A helical minibinder for a YheU family protein

The target is a YheU family protein from a Gammaproteobacteria bacterium.

Target sequence: MIEIPHEALSDEALWGVIDEYITRESGVTDGTLESKRTEILQQLEEGTAMITYDSKLGSTQLITRNGPKR

Starting binder, 92 residues: SREEIRRNIRGIIEVVERLRRSGLITDRQADDLIRGLEEILREVDRESKSTIGQKLLDLYNNDIVEVFKANRDVPLSTIAEILDHVQVAIDA

The site joins the target's N-terminal stretch, including nonpolar Ile2, Ile4, Pro5 and Leu9 and acidic Glu7 and Asp11, to its strand residues Tyr53 and Thr60. The binder meets it with helices 3 and 4 and the loop between them. Computation, not experiment, underlies every structure and effect on binding described here.

L83A, placed in the starting design, shifts predicted binding favorably and is kept. In helix 4, leucine lies against target Ile2, Ile4 and Tyr53, while alanine gives up Ile4. Binder Leu76 now reaches Ile4, and binder Gln87 hydrogen-bonds to the backbone of target Met1, although binder Leu57 and Arg72 each lose an interaction. The smaller side chain may let the helix settle more comfortably.

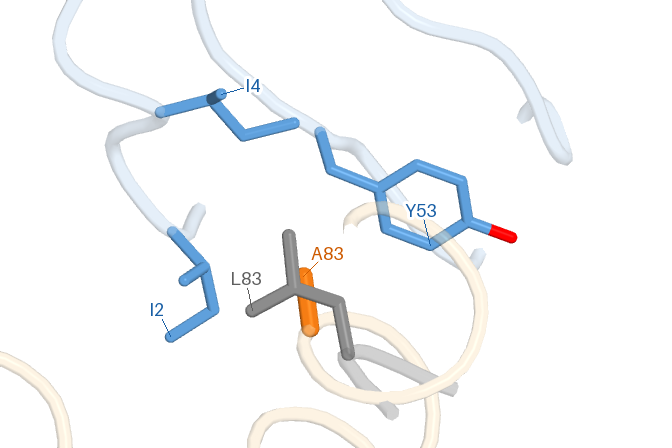
L83A beside target Ile2, Ile4 and Tyr53, with the old side chain gray, the new one orange and target residues blue. Throughout, dashed lines are the polar contacts of just the one model drawn; the text counts only contacts that most of the models share.

The short version for K69G: likely much worse binding. Lys69 of binder helix 3 rests on target Pro5, Glu7 and Ala8, whereas glycine only grazes the last two. The replacement probably costs both packing and a positive charge near an acidic residue, and glycine also tends to destabilize helices.

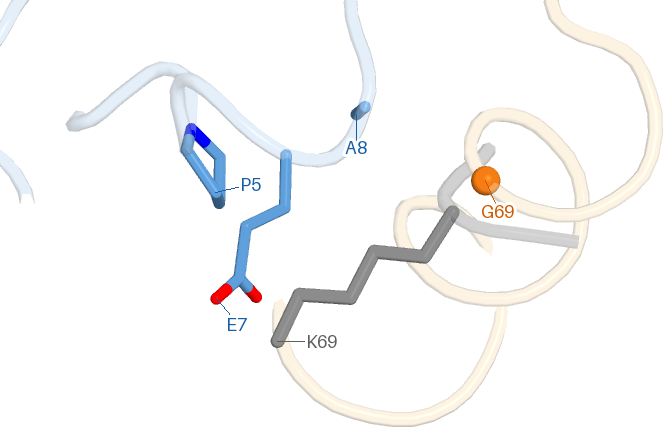
K69G beside target Pro5, Glu7 and Ala8.

Within the binder, A80L increases predicted affinity and is carried forward with L83A. Alanine at this helix 4 position touches only target Tyr53, while leucine also reaches Ile4, Ser59 and Thr60. Filling this space appears to outweigh the packing that binder Arg72 and Leu76 lose, chiefly against target Leu9.

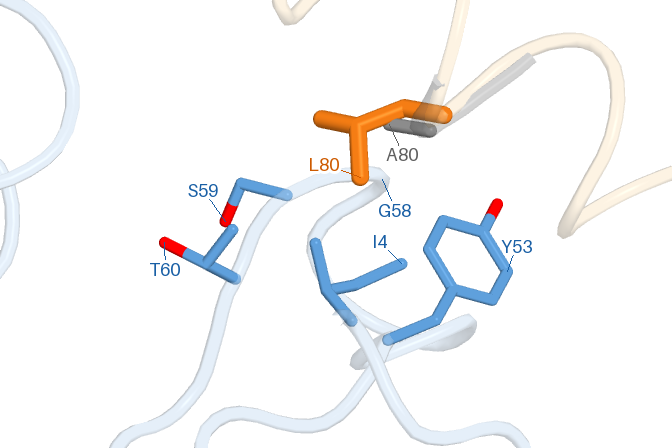
A80L among target Ile4, Tyr53, Ser59 and Thr60.

E17R, placed in the best design so far, leaves modelled binding about where it was and is not kept. Neither side chain at this helix 1 position holds a contact with the target, which probably explains why reversing the charge matters little.

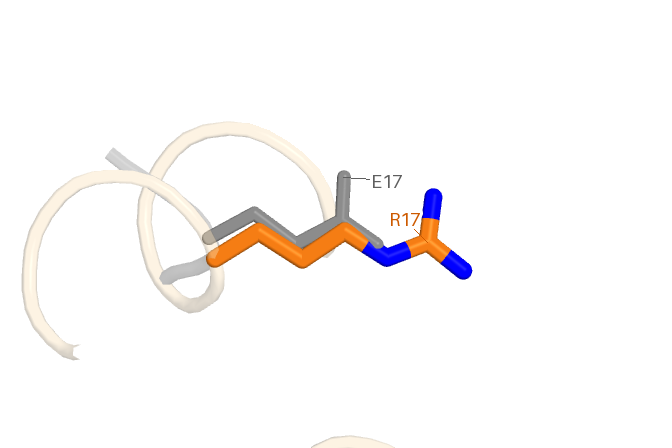
E17R, with no target residue near enough to draw.

For Y60R, the prediction is much weaker binding. Binder Tyr60, in helix 3, leans on target Ile2 and hydrogen-bonds to the backbone of Glu3. With arginine, the binder cannot be placed reliably, so its new contacts are unknown. The tyrosine appears to be an anchor.

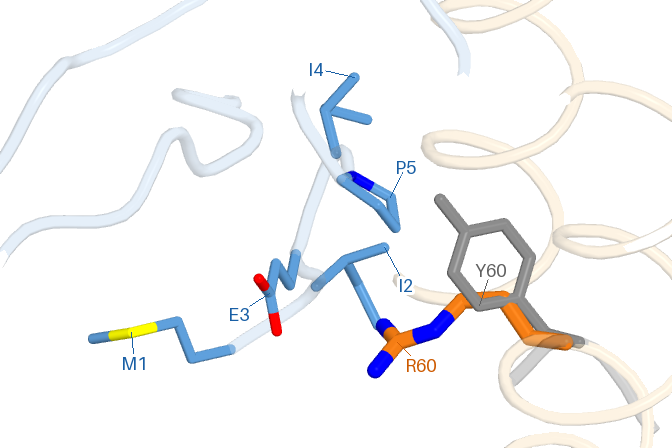
Y60R laid onto the earlier design's pose, beside target Met1 through Pro5.

The L76A replacement sharply decreases computed affinity. Leu76 of binder helix 4 touches target Ala13 and Thr60, and the alanine candidate has no dependable binding arrangement. A methyl group is probably too short to bridge the target's helix and strand.

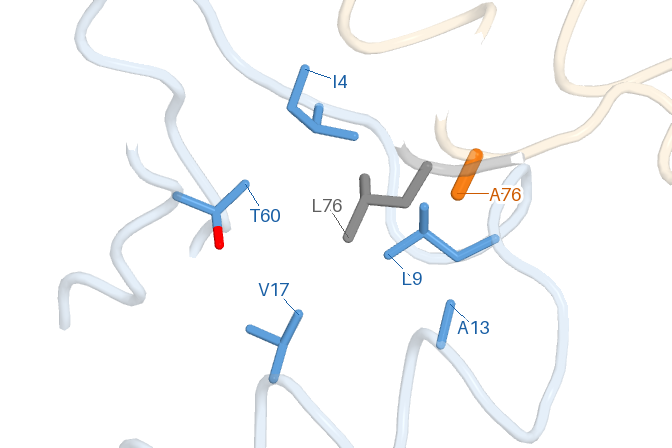
L76A among target Ile4, Leu9, Ala13, Val17 and Thr60.

Placing L80Y in the best design so far shifts predicted binding far in the unfavorable direction. Tyrosine retains leucine's partners, target Ile4, Tyr53, Ser59 and Thr60, and adds hydrogen bonds to the backbone and side chain of Thr60. Binder Leu76, however, loses that threonine. The ring may crowd the site at a cost the new bonds cannot repay.

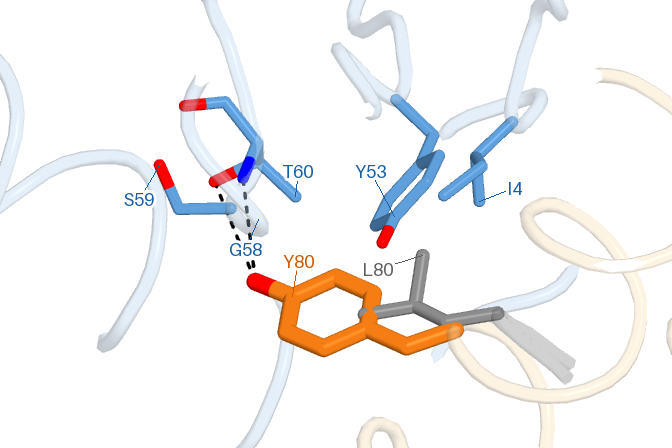
L80Y among target Ile4, Tyr53, Ser59 and Thr60.

In short, Y60H is expected to bind worse. Histidine still meets target Ile2 but loses tyrosine's hydrogen bond to the Glu3 backbone. Binder Asn61 gains bonds to the backbone of target Met1 and Glu3, and binder Leu57 gains packing against Ile2, without making up the difference. Tyrosine's larger ring and hydroxyl seem better matched to this stretch.

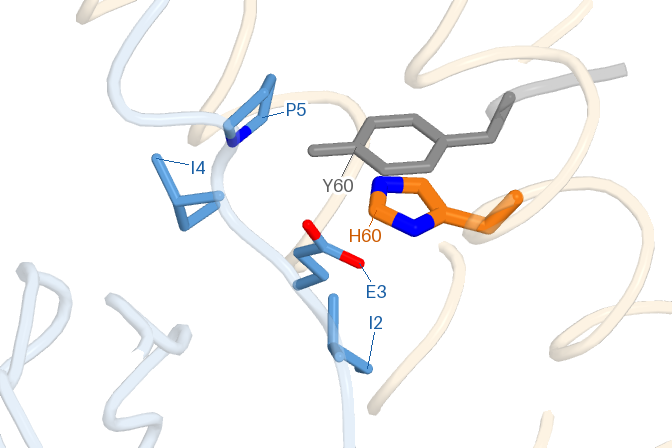
Y60H beside target Ile2, Glu3, Ile4 and Pro5.

Within helix 4, Q87F decreases the binder's predicted affinity. Glutamine touches target Ile2, while phenylalanine spreads across Met1, Ile2, Asp54, Ser55 and Lys56. Binder Asp84 gains a hydrogen bond to target Ser55, but binder Leu76 parts from target Thr60. Covering a polar loop with a nonpolar ring may be a poor trade.

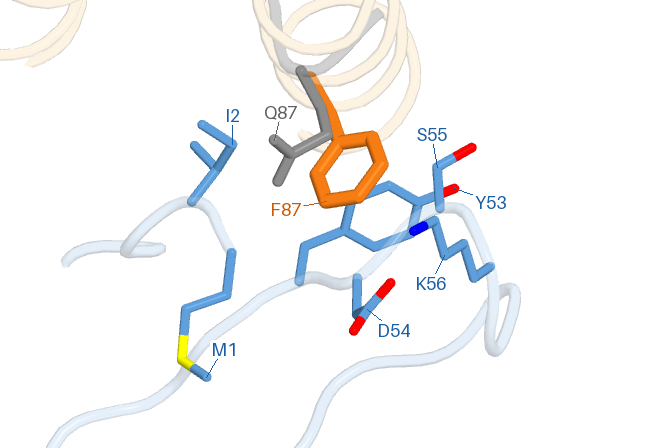
Q87F beside target Met1, Ile2 and Tyr53 through Lys56.

L57F leaves computed binding essentially where it was and is set aside. Leucine at this position in binder helix 3 only brushes target Ile2, and phenylalanine makes fuller contact. The gain may be redundant, since binder Tyr60 already lies against that isoleucine.

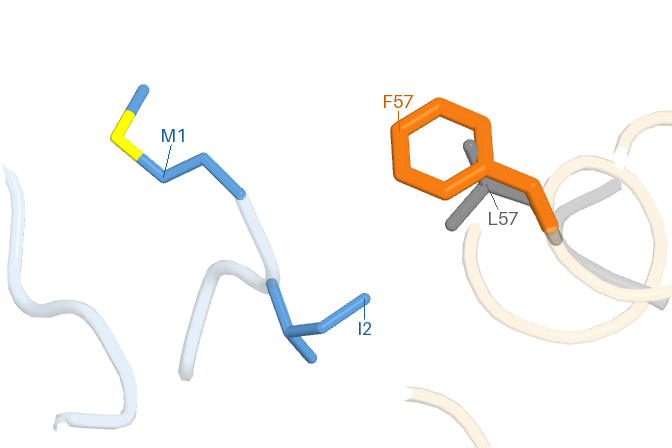
L57F beside target Met1 and Ile2.

The short version for Q87R: likely no change in predicted binding, so glutamine stays. Arginine exchanges the contact with target Ile2 for Tyr53 and Ser55. A flexible polar side chain seems easier to accommodate here than phenylalanine.

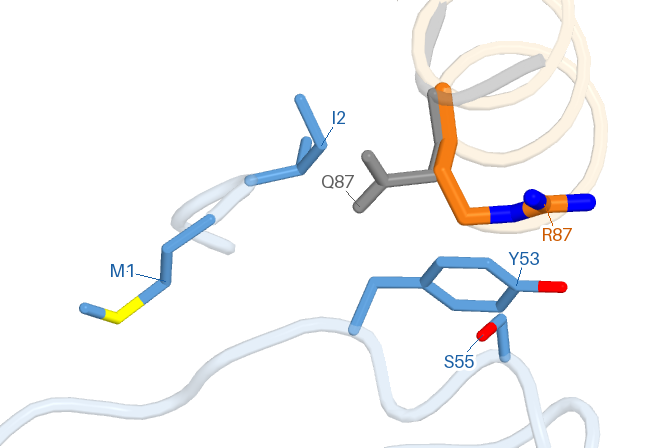
Q87R beside target Met1, Ile2, Tyr53 and Ser55.

In the binder's connecting loop, R72T does not appreciably alter modelled affinity and is not adopted. Arginine forms a salt bridge with target Asp11 and a hydrogen bond to the Leu9 backbone. Threonine instead nestles against Ala8 and Leu9, and this packing may compensate for the lost polar interactions.

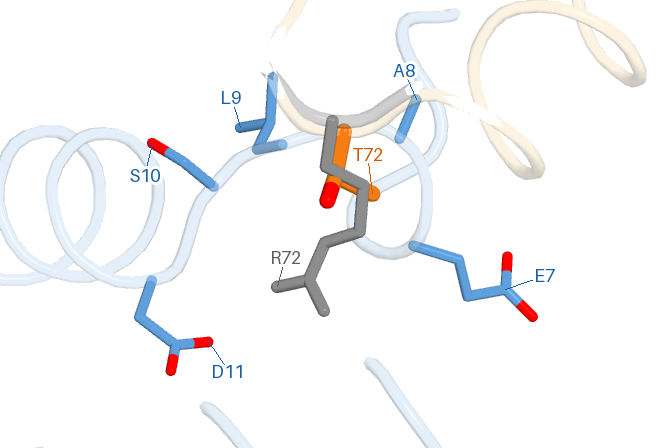
R72T beside target Glu7 through Asp11.

R72P, placed in the best design so far, shifts predicted binding unfavorably. Proline also gives up the bonds to target Leu9 and Asp11 but, unlike threonine, offers no lasting contact in return. Its ring may additionally constrain the loop.

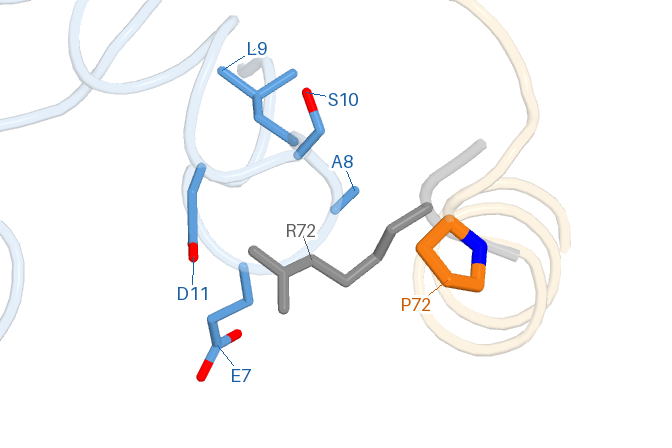
R72P beside target Glu7 through Asp11.

For L80F, much worse binding is expected. Phenylalanine touches the same target residues as leucine, and binder Arg72 gains a hydrogen bond to the backbone of target Glu7, yet binder Leu76 again loses target Thr60. Both aromatic replacements at position 80 fare badly, which suggests that the difficulty lies in ring size or shape more than in tyrosine's hydroxyl.

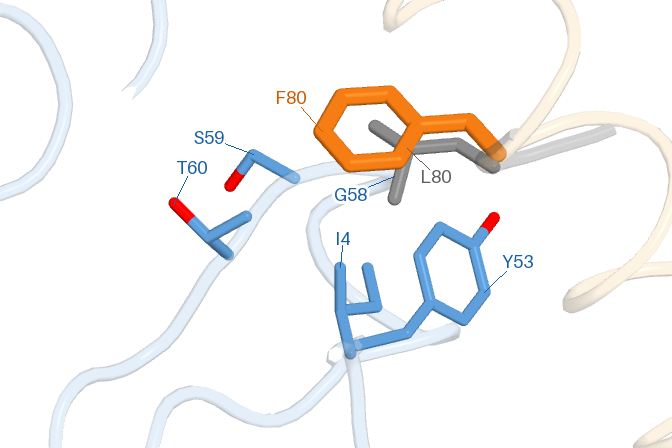
L80F among target Ile4, Tyr53, Ser59 and Thr60.

Within binder helix 4, D84E scarcely alters predicted affinity, and aspartate is retained. Aspartate both touches and hydrogen-bonds to target Tyr53, while glutamate keeps only the packing. That hydrogen bond appears to contribute little.

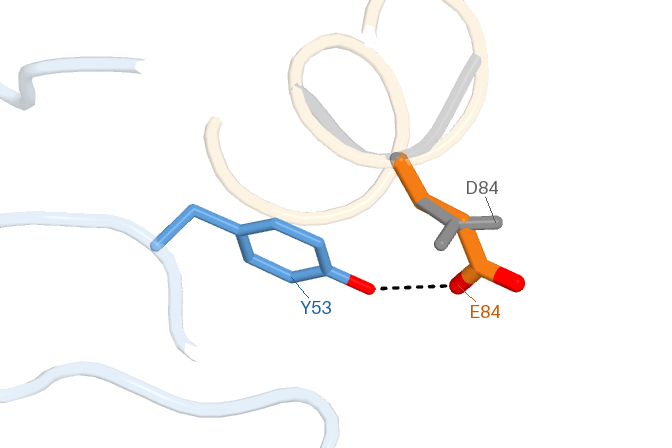
D84E beside target Tyr53.

D84Y leaves modelled binding about where it was and is not kept. The new tyrosine only skims target Tyr53, without aspartate's hydrogen bond, and binder Leu80 loses target Ile4. The contacts do not explain why these losses are tolerated.

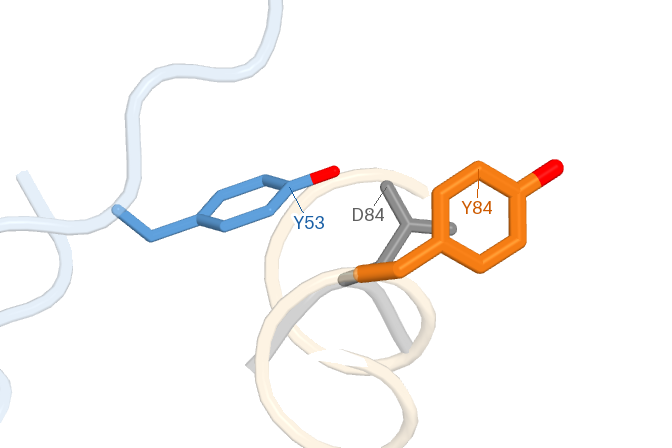
D84Y beside target Tyr53.

In brief, I90A brings no expected change in binding, so isoleucine stays. Near the binder's C-terminus, it makes a glancing contact with target Ile2 that alanine lacks. Binder Ala83 gains Ile2, and binder Gln87 touches and hydrogen-bonds to target Asp54. Binder Leu76 loses target Thr60 here too, so that loss need not always be costly.

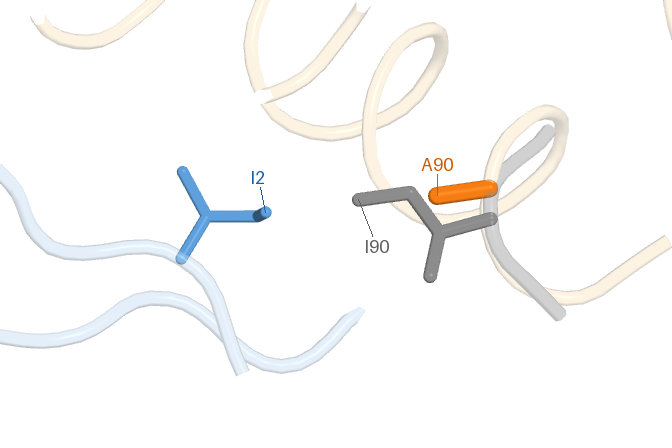
I90A beside target Ile2.

Within the binder, F68L increases predicted affinity and joins L83A/A80L in the best design so far. At this helix 3 position, both phenylalanine and leucine merely graze target Ala8, so the contacts do not explain the gain. An adjustment of the binder's own packing is one possibility.

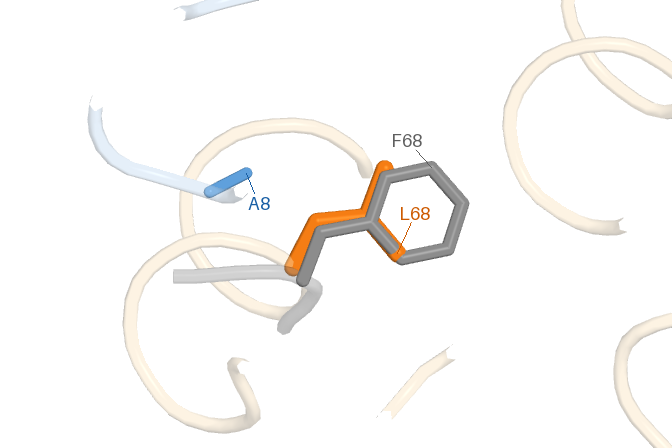
F68L beside target Ala8.

Q87F, now placed in the design carrying F68L, shifts computed binding unfavorably. Glutamine here rests on target Ile2 and Tyr53, while phenylalanine covers Met1, Ile2 and Asp54 through Lys56. Binder Asp84 again bonds to target Ser55, but binder Leu76 and Leu80 lose target Thr60 and Ser59, respectively. The ring may gain its contacts at the expense of the fit farther along the helix.

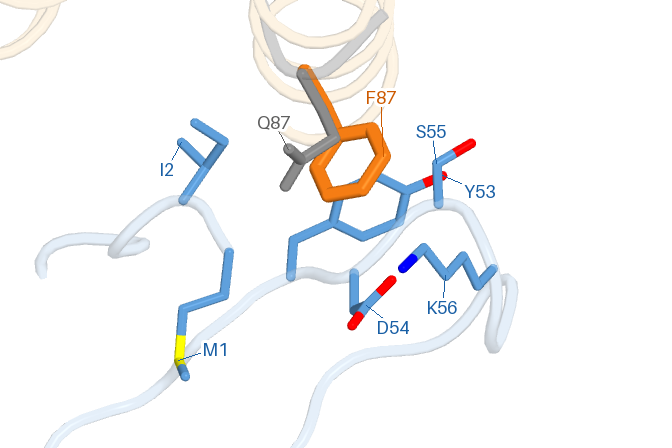
Q87F beside target Met1, Ile2 and Tyr53 through Lys56.

The best design overall is F68L/A80L/L83A. Its interface is modelled with confidence, and its predicted binding is far better than that of the starting design.

Final sequence: SREEIRRNIRGIIEVVERLRRSGLITDRQADDLIRGLEEILREVDRESKSTIGQKLLDLYNNDIVEVLKANRDVPLSTILEIADHVQVAIDA

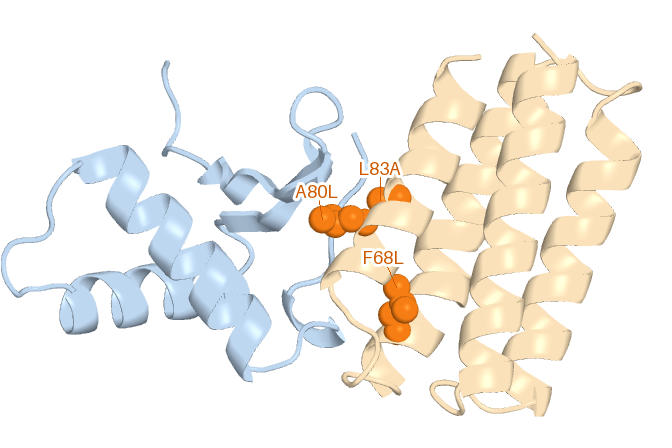
The final complex, with the target pale blue, the binder pale orange and the F68L/A80L/L83A side chains as orange spheres.

Against this target, the predictions favor side chains of well-matched size over sheer extent of contact. On binder helix 3, they favor Tyr60 against target Ile2 and the Glu3 backbone, and Lys69 along target Glu7 and Ala8, with a salt bridge to Glu7 in the final model. Leucine is preferred to phenylalanine at binder position 68. On binder helix 4, they favor Leu76 against target Thr60, Leu80 among target Ile4, Tyr53, Ser59 and Thr60, and a small alanine at position 83. Binder Val65, Ile79 and Val86 add nonpolar contacts, though no candidate tests them.

Binder position 72 accepts arginine or threonine, position 87 accepts glutamine or arginine, and positions 17, 57, 84 and 90 tolerate the replacements tried. The predictions argue against stripping down the side chain at 69 or 76, and against arginine or histidine at 60, proline at 72, an aromatic ring at 80 and phenylalanine at 87.